Scientist: Let's start with the surface this binder covers. The target is a bacterial DUF86 domain-containing protein, and the binder is a nanobody that sits on its helices. I'm numbering both chains sequentially, so these are not standard antibody numbers.
Target: MKDRYIFIAAALESIELIQSYIEGYDLTGFLADRKTQDAVIRNLEIIGQALKDFGIETLLAEQPNMPWREIAGMRNVLAHEYLGVDSVMVWETVQTHLDTLQQALETIMEQPNL
Starting binder: EVQLVESGGGLVQPGGSLRLSCVGSGRINGIFEMGWYRQAPGQEPEFLARISFLGFITYADSVKGRFTISRDLAKSTVYLQMDYLKPEDTAVYYCNAKITKGTEEAWGQGTQVTVSS

This is the structural model for those sequences.
């Protein structure tokens, strides 16, 4: 129950918020809803910061097959220089990778001996 | 539009290794995912491996443990390291990219891999 695990819990909470925000959406609906886009992007940033605060090297030791560095910096990977964050890439990331990330973090939470 | 060029195919003995390369060019900023498929004569294409722009990797069960996908983002290149090759790995190997503007895909023209003594 140590201080570091609050960061994993925060990342999991933000994942659940994203899932709630996009419930019932398709890509067309997501692209038409700037407020939801901004909320999803903010929670992706919170996830990235929470992973950094937990410790990327610890994450790599626990789950070496996950791209933790890229996930932690994904806001920067999603950005275009003059268009800001690419909303289609945001949608694809959430649809294709968020469940895998959630499962990896839940597995880490089940190991309280860190 | 995205162009993909595969290389590294050839003839190899059973148990040998090959490294395939796929270089992307053109409008590559929209590529969400790159991967490898193969097709033997008279068969449907078989998925082998893919890597997303964030680095998430998936392998087909048939090649897990023998094939390794990797990438060099600076060169816009994806690799397939194939170890412990068997005659049943003989096929044309194709590089594929999924593009985020819709469900568009780009395909290379393929590279032949032949495993024979």
């Amino acid at each position: 129950m140590k201080d570091r695990y609050i960061f994993i819990a925060a990342a999991l909470e933000s994942i659940e918020l994203i899932q709630s925000y996009i419930e019932g959406y398709d890509l067309t609906g997501f692209l038409a809803d700037r407020k939801t886009q901004d909320a999803v992007i903010r929670n992706l940033e919170i996830i990235g910061q929470a992973l950094k605060d937990f410790g990327i090297e610890t994450l790599l030791a626990e789950q070496p097959n996950m791209p933790w560095r890229e996930i932690a910096g994904m806001r920067n990977v999603l950005a275009h220089e003059y268009l800001g964050v690419d909303s289609v890439m945001v949608w694809e990331t959430v649809q294709t990778h968020l469940d895998t990330l959630q499962q990896a973090l839940e597995t880490i939470m089940e190991q309280p001996n860190l | 539009e995205v162009q993909l060029v595969e290389s590294g195919g050839g003839l190899v003995q059973p148990g040998g290794s090959l490294r395939l390369s796929c270089v992307g060019s053109g409008r590559i900023n929209g590529i969400f995912e790159m991967g490898w498929y193969r097709q033997a004569p008279g068969q449907e294409p078989e998925f082998l491996a893919r890597i997303s722009f964030l680095g998430f990797i998936t392998y087909a069960d048939s090649v897990k443990g023998r094939f390794t996908i990797s990438r060099d983002l600076a060169k816009s290149t994806v690799y397939l390291q194939m170890d412990y090759l068997k005659p049943e790995d003989t096929a044309v190997y194709y590089c594929n990219a999924k593009i985020t503007k819709g469900t568009e895909e780009a395909w290379g023209q393929g590279t032949q891999v032949t495993v024979s003594s």
What does that surface look like?

Colleague: It is mostly greasy, with a few polar spots. The target's Met74, Val77, Leu78 and Met89 form an oily stretch, Met66, Pro67 and Ile71 line a second one, and Glu92, Thr93, Thr96, His97 and Thr100 run alongside. The binder's Phe32, in CDR1, lies over Met89, Glu92, Thr93, Thr96 and His97. In CDR2, Ser52 hydrogen-bonds to His97, Phe53 covers Val77, Leu78 and Met89, Leu54 sits on Met74 and Val77, and Phe56 fills the space among Met66, Pro67, Ile71, His97 and Thr100. In CDR3, Thr100 rests on Met89 and Glu92. All of this, structures and binding effects alike, is computer prediction; nothing here has been measured.

Scientist: Would you be able to tell me whether F32K with S52H damages the interface between this binder and the target?

Colleague: Yes, predicted binding suffers badly, so the starting design remains the running best. Phe32 loses its broad contact and Ser52 its hydrogen bond to the target's His97, because the model no longer settles on a dependable placement. A charged lysine probably suits the greasy spot under position 32 poorly, but the two replacements can't be separated.

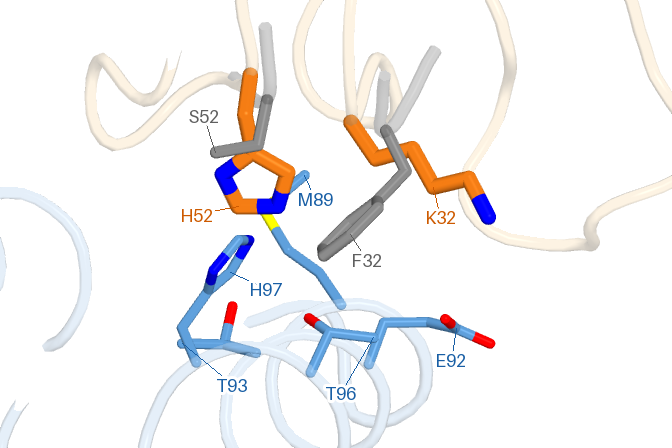
Close-up of F32K and S52H beside the target's Met89, Glu92, Thr93, Thr96 and His97, with the old side chains gray, the new ones orange and the target's residues blue. In every panel, a dashed line is a polar contact in that particular model; the text follows the consensus of the predictions, so the two can differ.

Scientist: True or false: the F32Y, F56Y mutant binds the target less tightly than the running best does.

Colleague: True; it is predicted to bind far less tightly, and the start is kept. Both phenylalanines were buried against the target, and neither tyrosine has a trustworthy position. Tyrosine keeps the ring but adds a polar hydroxyl, which may be unwelcome in one or both places. The pair doesn't say which.

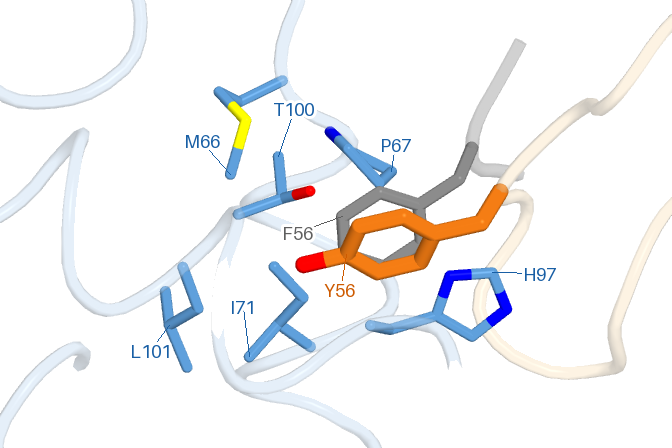
Close-up of F56Y beside the target's Met66, Pro67, Ile71, His97, Thr100 and Leu101.

Scientist: Could you be kind and say whether after F53L and L54S the binder attaches to the target better than before?

Colleague: No, the prediction is that it attaches much less well, and the start stays in place. Phe53 had covered the target's Val77, Leu78 and Met89, and Leu54 its Met74 and Val77; the mutant has no reliable pose to compare. Leucine is still oily, whereas serine is small and polar, so Ser54 is the likelier weak point, though that remains a guess.

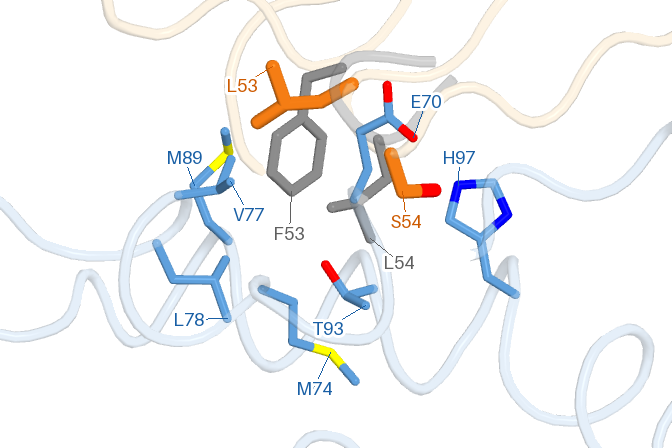
Close-up of F53L and L54S laid onto the earlier design's pose, near the target's Met74, Val77, Leu78 and Met89.

Scientist: Pick the right word for the F32Q mutant's binding: stronger or weaker?

Colleague: Weaker, and by a large predicted margin, so the running best is unchanged. This replacement stands alone, so the loss belongs to position 32. Phe32 had touched five target residues, from Met89 to His97. Glutamine is polar and has no ring, which probably makes it a poor cover for that patch.

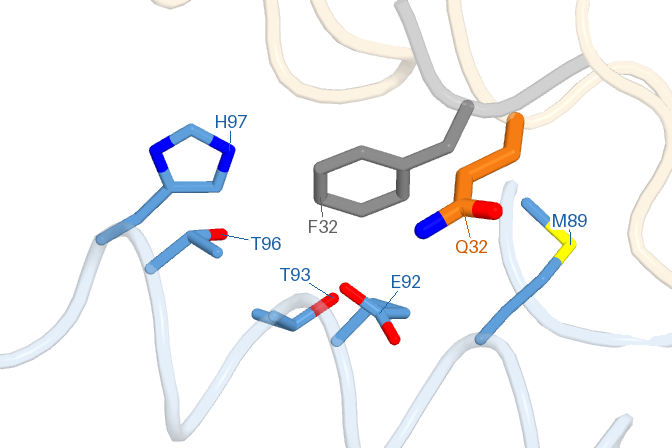
Close-up of F32Q beside the target's Met89, Glu92, Thr93, Thr96 and His97.

Scientist: Does S52T together with F56L favour binding or disfavour it?

Colleague: It disfavours it strongly, as modelled, and the start carries on. Ser52 had its hydrogen bond to the target's His97, and Phe56 its contacts with Met66, Pro67, Ile71, His97 and Thr100. Neither set can be traced in the mutant. Leucine is oily but smaller than phenylalanine and not flat, so it may fill that space less well; the threonine could also share the blame.

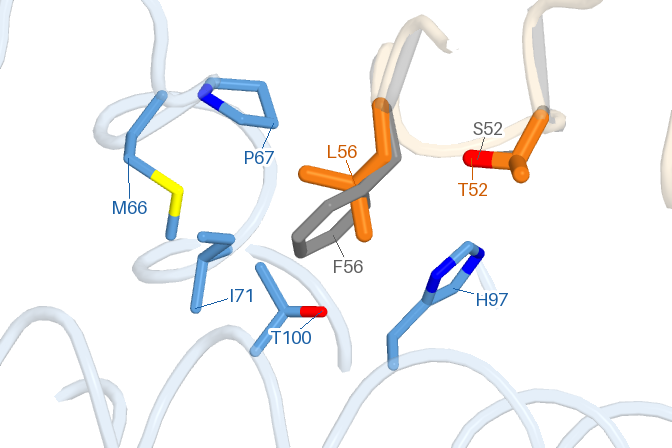
Close-up of S52T and F56L laid onto the earlier design's pose, near the target's Met66, Pro67, Ile71, His97 and Thr100.

Scientist: Determine whether binding rises after L54H and F56L.

Colleague: No, it falls steeply in the predictions, and the start is still the one to beat. Leu54 gives up its place on the target's Met74 and Val77, and Phe56 its wider set of contacts, with no believable pose replacing them. Histidine is more polar than leucine, which probably fits an oily neighbourhood badly. F56L again comes with a partner, so its own share is unknown.

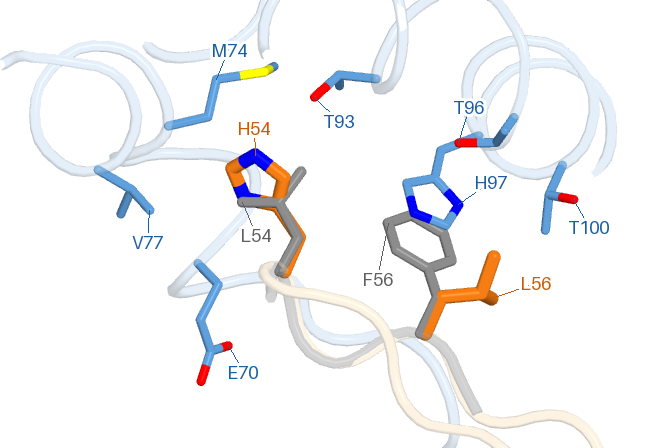
Close-up of L54H and F56L laid onto the earlier design's pose, near the target's Met74, Val77, His97 and Thr100.

Scientist: Now CDR3. Would you be able to tell me whether K98R damages the interface between this binder and the target?

Colleague: No, it is predicted to improve binding, and this mutant becomes the running best. Lys98 had no steady contact with the target; Arg98 forms a salt bridge with the target's Glu92. Both side chains are positive, so charge alone doesn't explain the gain. Arginine's larger, broader charged end probably meets the glutamate more readily.

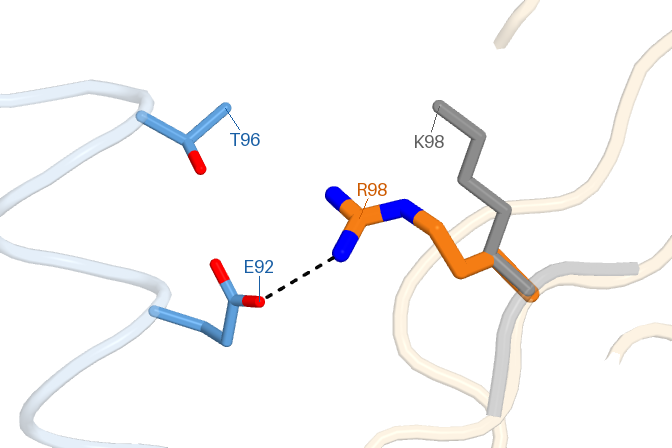
Close-up of K98R beside the target's Glu92 and Thr96.

Scientist: True or false: the F53E, L54G mutant binds the target less tightly than the running best does.

Colleague: True, and the predicted drop is large, so the K98R design stays. Phe53 was on the target's Val77, Leu78 and Met89, and Leu54 on Glu70 and Met74. The model can't place the mutant with any assurance. Glutamate brings charge to an oily area and glycine has no side chain to cover it; either could plausibly hurt.

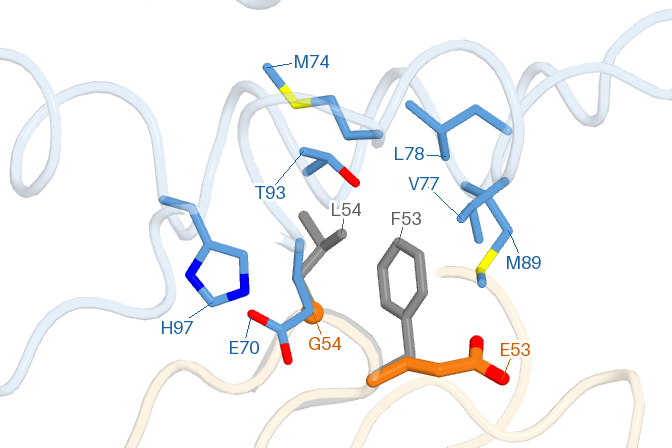
Close-up of F53E and L54G laid onto the earlier design's pose, near the target's Glu70, Met74, Val77, Leu78 and Met89.

Scientist: Could you be kind and say whether after F53I the binder attaches to the target better than before?

Colleague: No, about as before by prediction, so the replacement is not carried forward. Ile53 only grazes the target's Val77 and Leu78 and gives up Met89, while the binder's Leu54 picks up contact with Thr93. Isoleucine is smaller than phenylalanine but still oily, which may be why little changes.

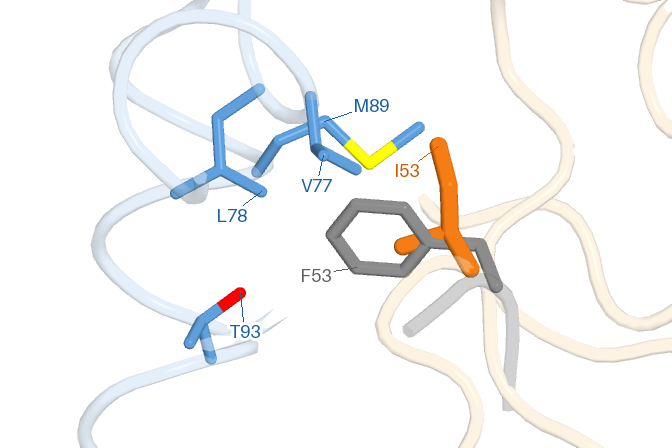
Close-up of F53I beside the target's Val77, Leu78, Met89 and Thr93.

Scientist: Pick the right word for the F56N, R98Y mutant's binding: stronger or weaker?

Colleague: Weaker, by a wide predicted margin; the K98R design holds its place. Phe56 had filled its greasy space and Arg98 had its salt bridge with the target's Glu92, and no sound pose shows either surviving. Asparagine is small and polar, and tyrosine lacks arginine's positive charge, so both changes look costly, without proof for either.

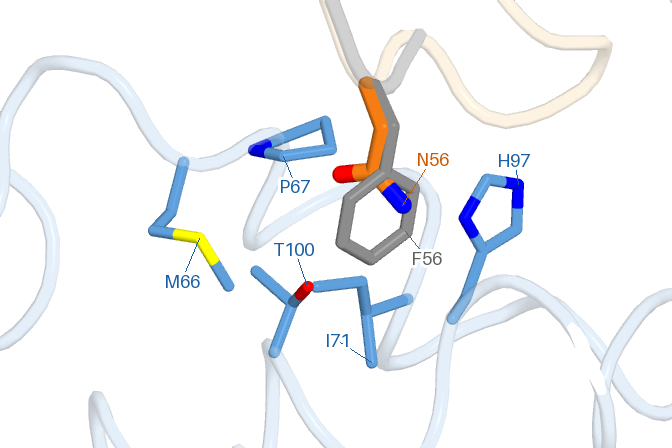
Close-up of F56N laid onto the earlier design's pose, near the target's Met66, Pro67, Ile71, His97 and Thr100.

Scientist: Does N29S together with T100A favour binding or disfavour it?

Colleague: It favours it, according to the predictions, and this mutant is the new running best. The contacts don't really explain why. Position 29, in CDR1, has no steady contact with the target before or after, and Ala100 touches Val88, Met89 and Glu92 only lightly where Thr100 sat firmly on Met89 and Glu92. Perhaps a smaller, less polar residue suits position 100, but the two replacements arrived together.

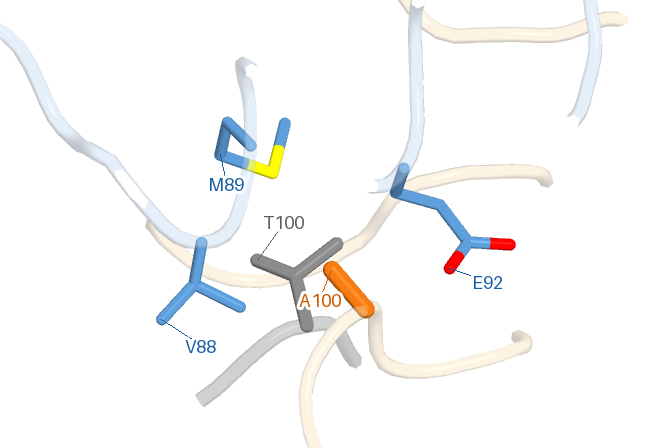
Close-up of T100A beside the target's Val88, Met89 and Glu92.

Scientist: Determine whether binding rises after F32R.

Colleague: No, it falls sharply as computed, and the running best stands. Phe32 still covered the target's Met89, Glu92, Thr93, Thr96 and His97, and Arg32 has no credible placement there. An arginine near Glu92 sounds attractive, but opposite charge apparently doesn't make up for the lost oily ring.

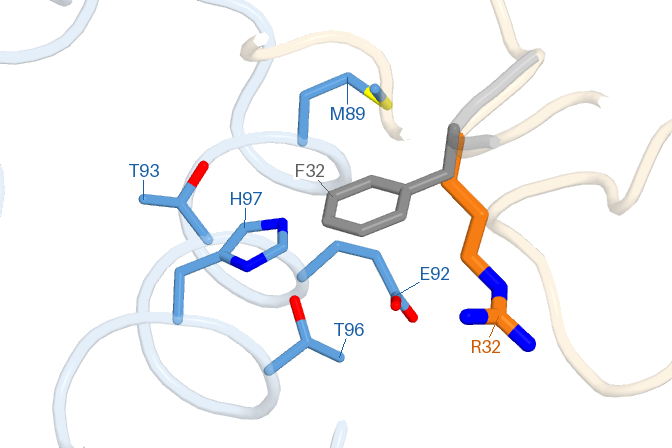
Close-up of F32R beside the target's Met89, Glu92, Thr93, Thr96 and His97.

Scientist: Would you be able to tell me whether F32Y with E33H damages the interface between this binder and the target?

Colleague: Yes, binding is expected to suffer heavily, so nothing changes in the running best. Phe32 was a major contact, while Glu33 merely brushed the target's Thr96. With the pose lost, neither new residue can be assessed. Tyrosine's added polarity may be the trouble, but it has now been tried only alongside other replacements.

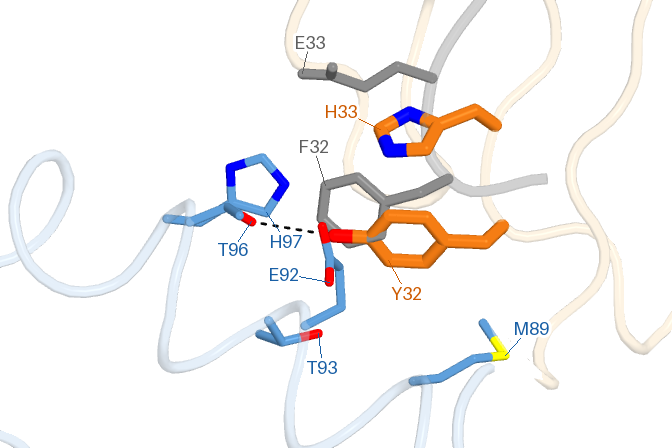
Close-up of F32Y and E33H beside the target's Met89, Glu92, Thr93, Thr96 and His97.

Scientist: True or false: the A100Y mutant binds the target less tightly than the running best does.

Colleague: True; much less tightly, the model says, and Ala100 is kept. Alanine made only light contact with the target's Val88, Met89 and Glu92, and the tyrosine mutant yields no pose worth trusting. Tyrosine is far bulkier, so crowding is a reasonable suspicion.

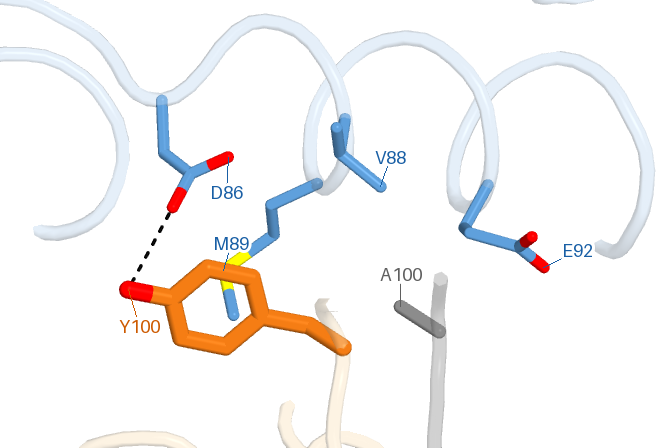
Close-up of A100Y beside the target's Asp86, Val88, Met89 and Glu92.

Scientist: Could you be kind and say whether after F32T the binder attaches to the target better than before?

Colleague: No, it is predicted to attach far less well, and the running best keeps Phe32. The ring's contacts from the target's Met89 through His97 have no dependable successor. Threonine is small and has no ring, so it probably leaves much of that patch uncovered.

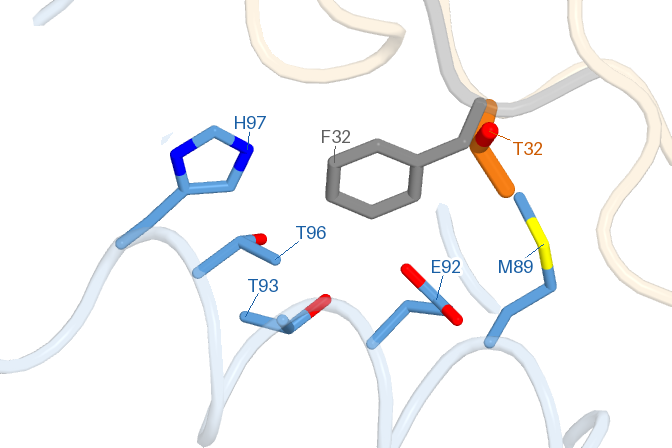
Close-up of F32T beside the target's Met89, Glu92, Thr93, Thr96 and His97.

Scientist: Pick the right word for the K101G, G102R mutant's binding: stronger or weaker?

Colleague: Stronger, by prediction, and it becomes the running best. Lys101 had only skimmed the target's Val88; Gly101 makes a hydrogen bond to Glu92 through its backbone. Arg98 keeps its salt bridge and adds a hydrogen bond to Thr96. Arg102 has no steady contact, as Gly102 had none. The added polar contacts may account for the gain, but the pair can't be split.

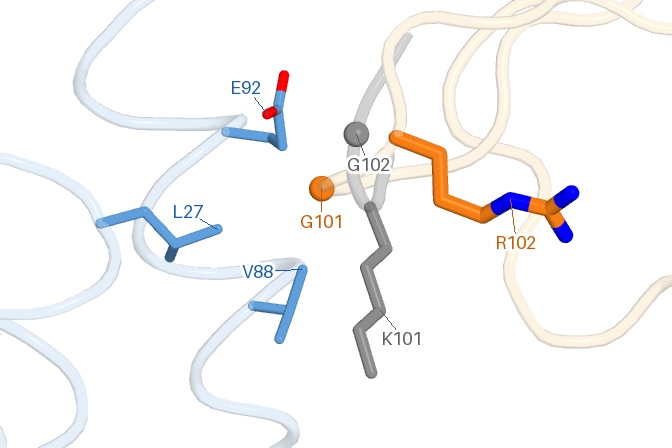
Close-up of K101G and G102R beside the target's Leu27, Val88 and Glu92.

Scientist: Does F32H together with R98Q favour binding or disfavour it?

Colleague: It disfavours it strongly in the predictions, so the running best is untouched. Here the pose can be read: His32 still covers the target's Met89 and Glu92 but loses Thr93, Thr96 and His97, and Gln98 has no steady contact where Arg98 had both a salt bridge and a hydrogen bond. Histidine is smaller and more polar than phenylalanine, and glutamine is uncharged; both probably contribute.

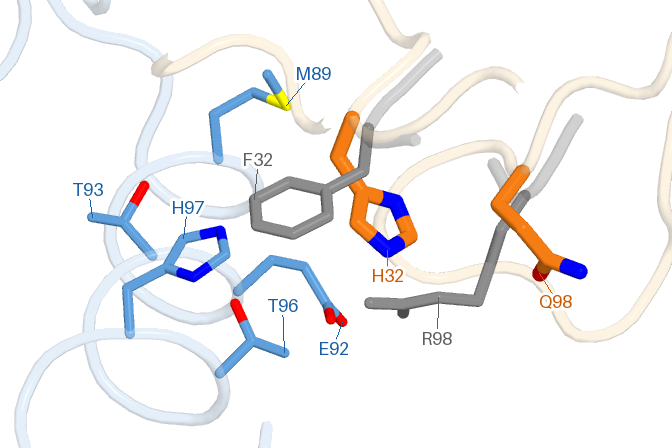
Close-up of F32H and R98Q beside the target's Met89, Glu92, Thr93, Thr96 and His97.

Scientist: So which design comes out on top, and how does it compare with the start?

Colleague: The K101G, G102R mutant, which also carries K98R, N29S and T100A. It is predicted to bind far better than the start, though the model is only moderately confident in its interface.
Final binder: EVQLVESGGGLVQPGGSLRLSCVGSGRISGIFEMGWYRQAPGQEPEFLARISFLGFITYADSVKGRFTISRDLAKSTVYLQMDYLKPEDTAVYYCNARIAGRTEEAWGQGTQVTVSS

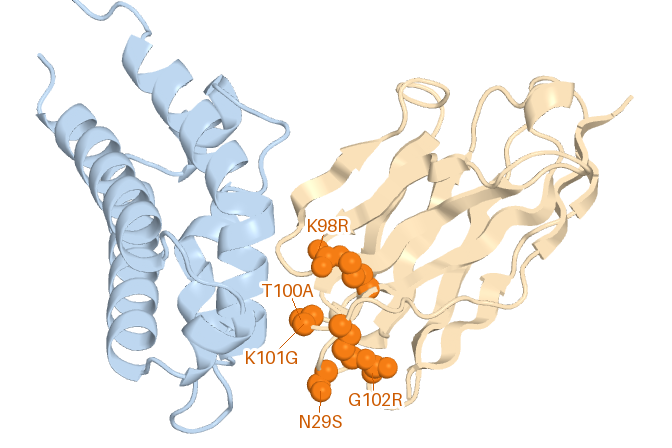
The whole final complex, with the target pale blue, the binder pale orange and the side chains that differ from the start shown as orange spheres.

Scientist: What does this target want from a binder?

Colleague: The predictions favour an oily CDR1 and CDR2 beside a CDR3 that answers Glu92. Position 32 gives the clearest lesson: keep phenylalanine. Glutamine, arginine and threonine each fail there alone, and lysine, tyrosine and histidine fail in company. At position 56, phenylalanine is also the safe choice, since tyrosine, leucine and asparagine all appear in losing pairs, though never alone.

Position 53 is more forgiving, as isoleucine roughly matches phenylalanine; a charged residue there looks risky. Leucine at 54 seems worth keeping, because serine, histidine and glycine all sit in losing pairs. So does serine at 52, with its hydrogen bond to the target's His97, though its replacements were never tested alone either.

In CDR3, arginine at 98 is the best-supported gain, pairing with the target's Glu92. Keep position 100 small: alanine is accepted and tyrosine is not. Glycine at 101 offers a backbone hydrogen bond to Glu92, with its credit shared with Arg102. Above all, avoid putting polar or charged side chains where the phenylalanines meet the target's oily patches.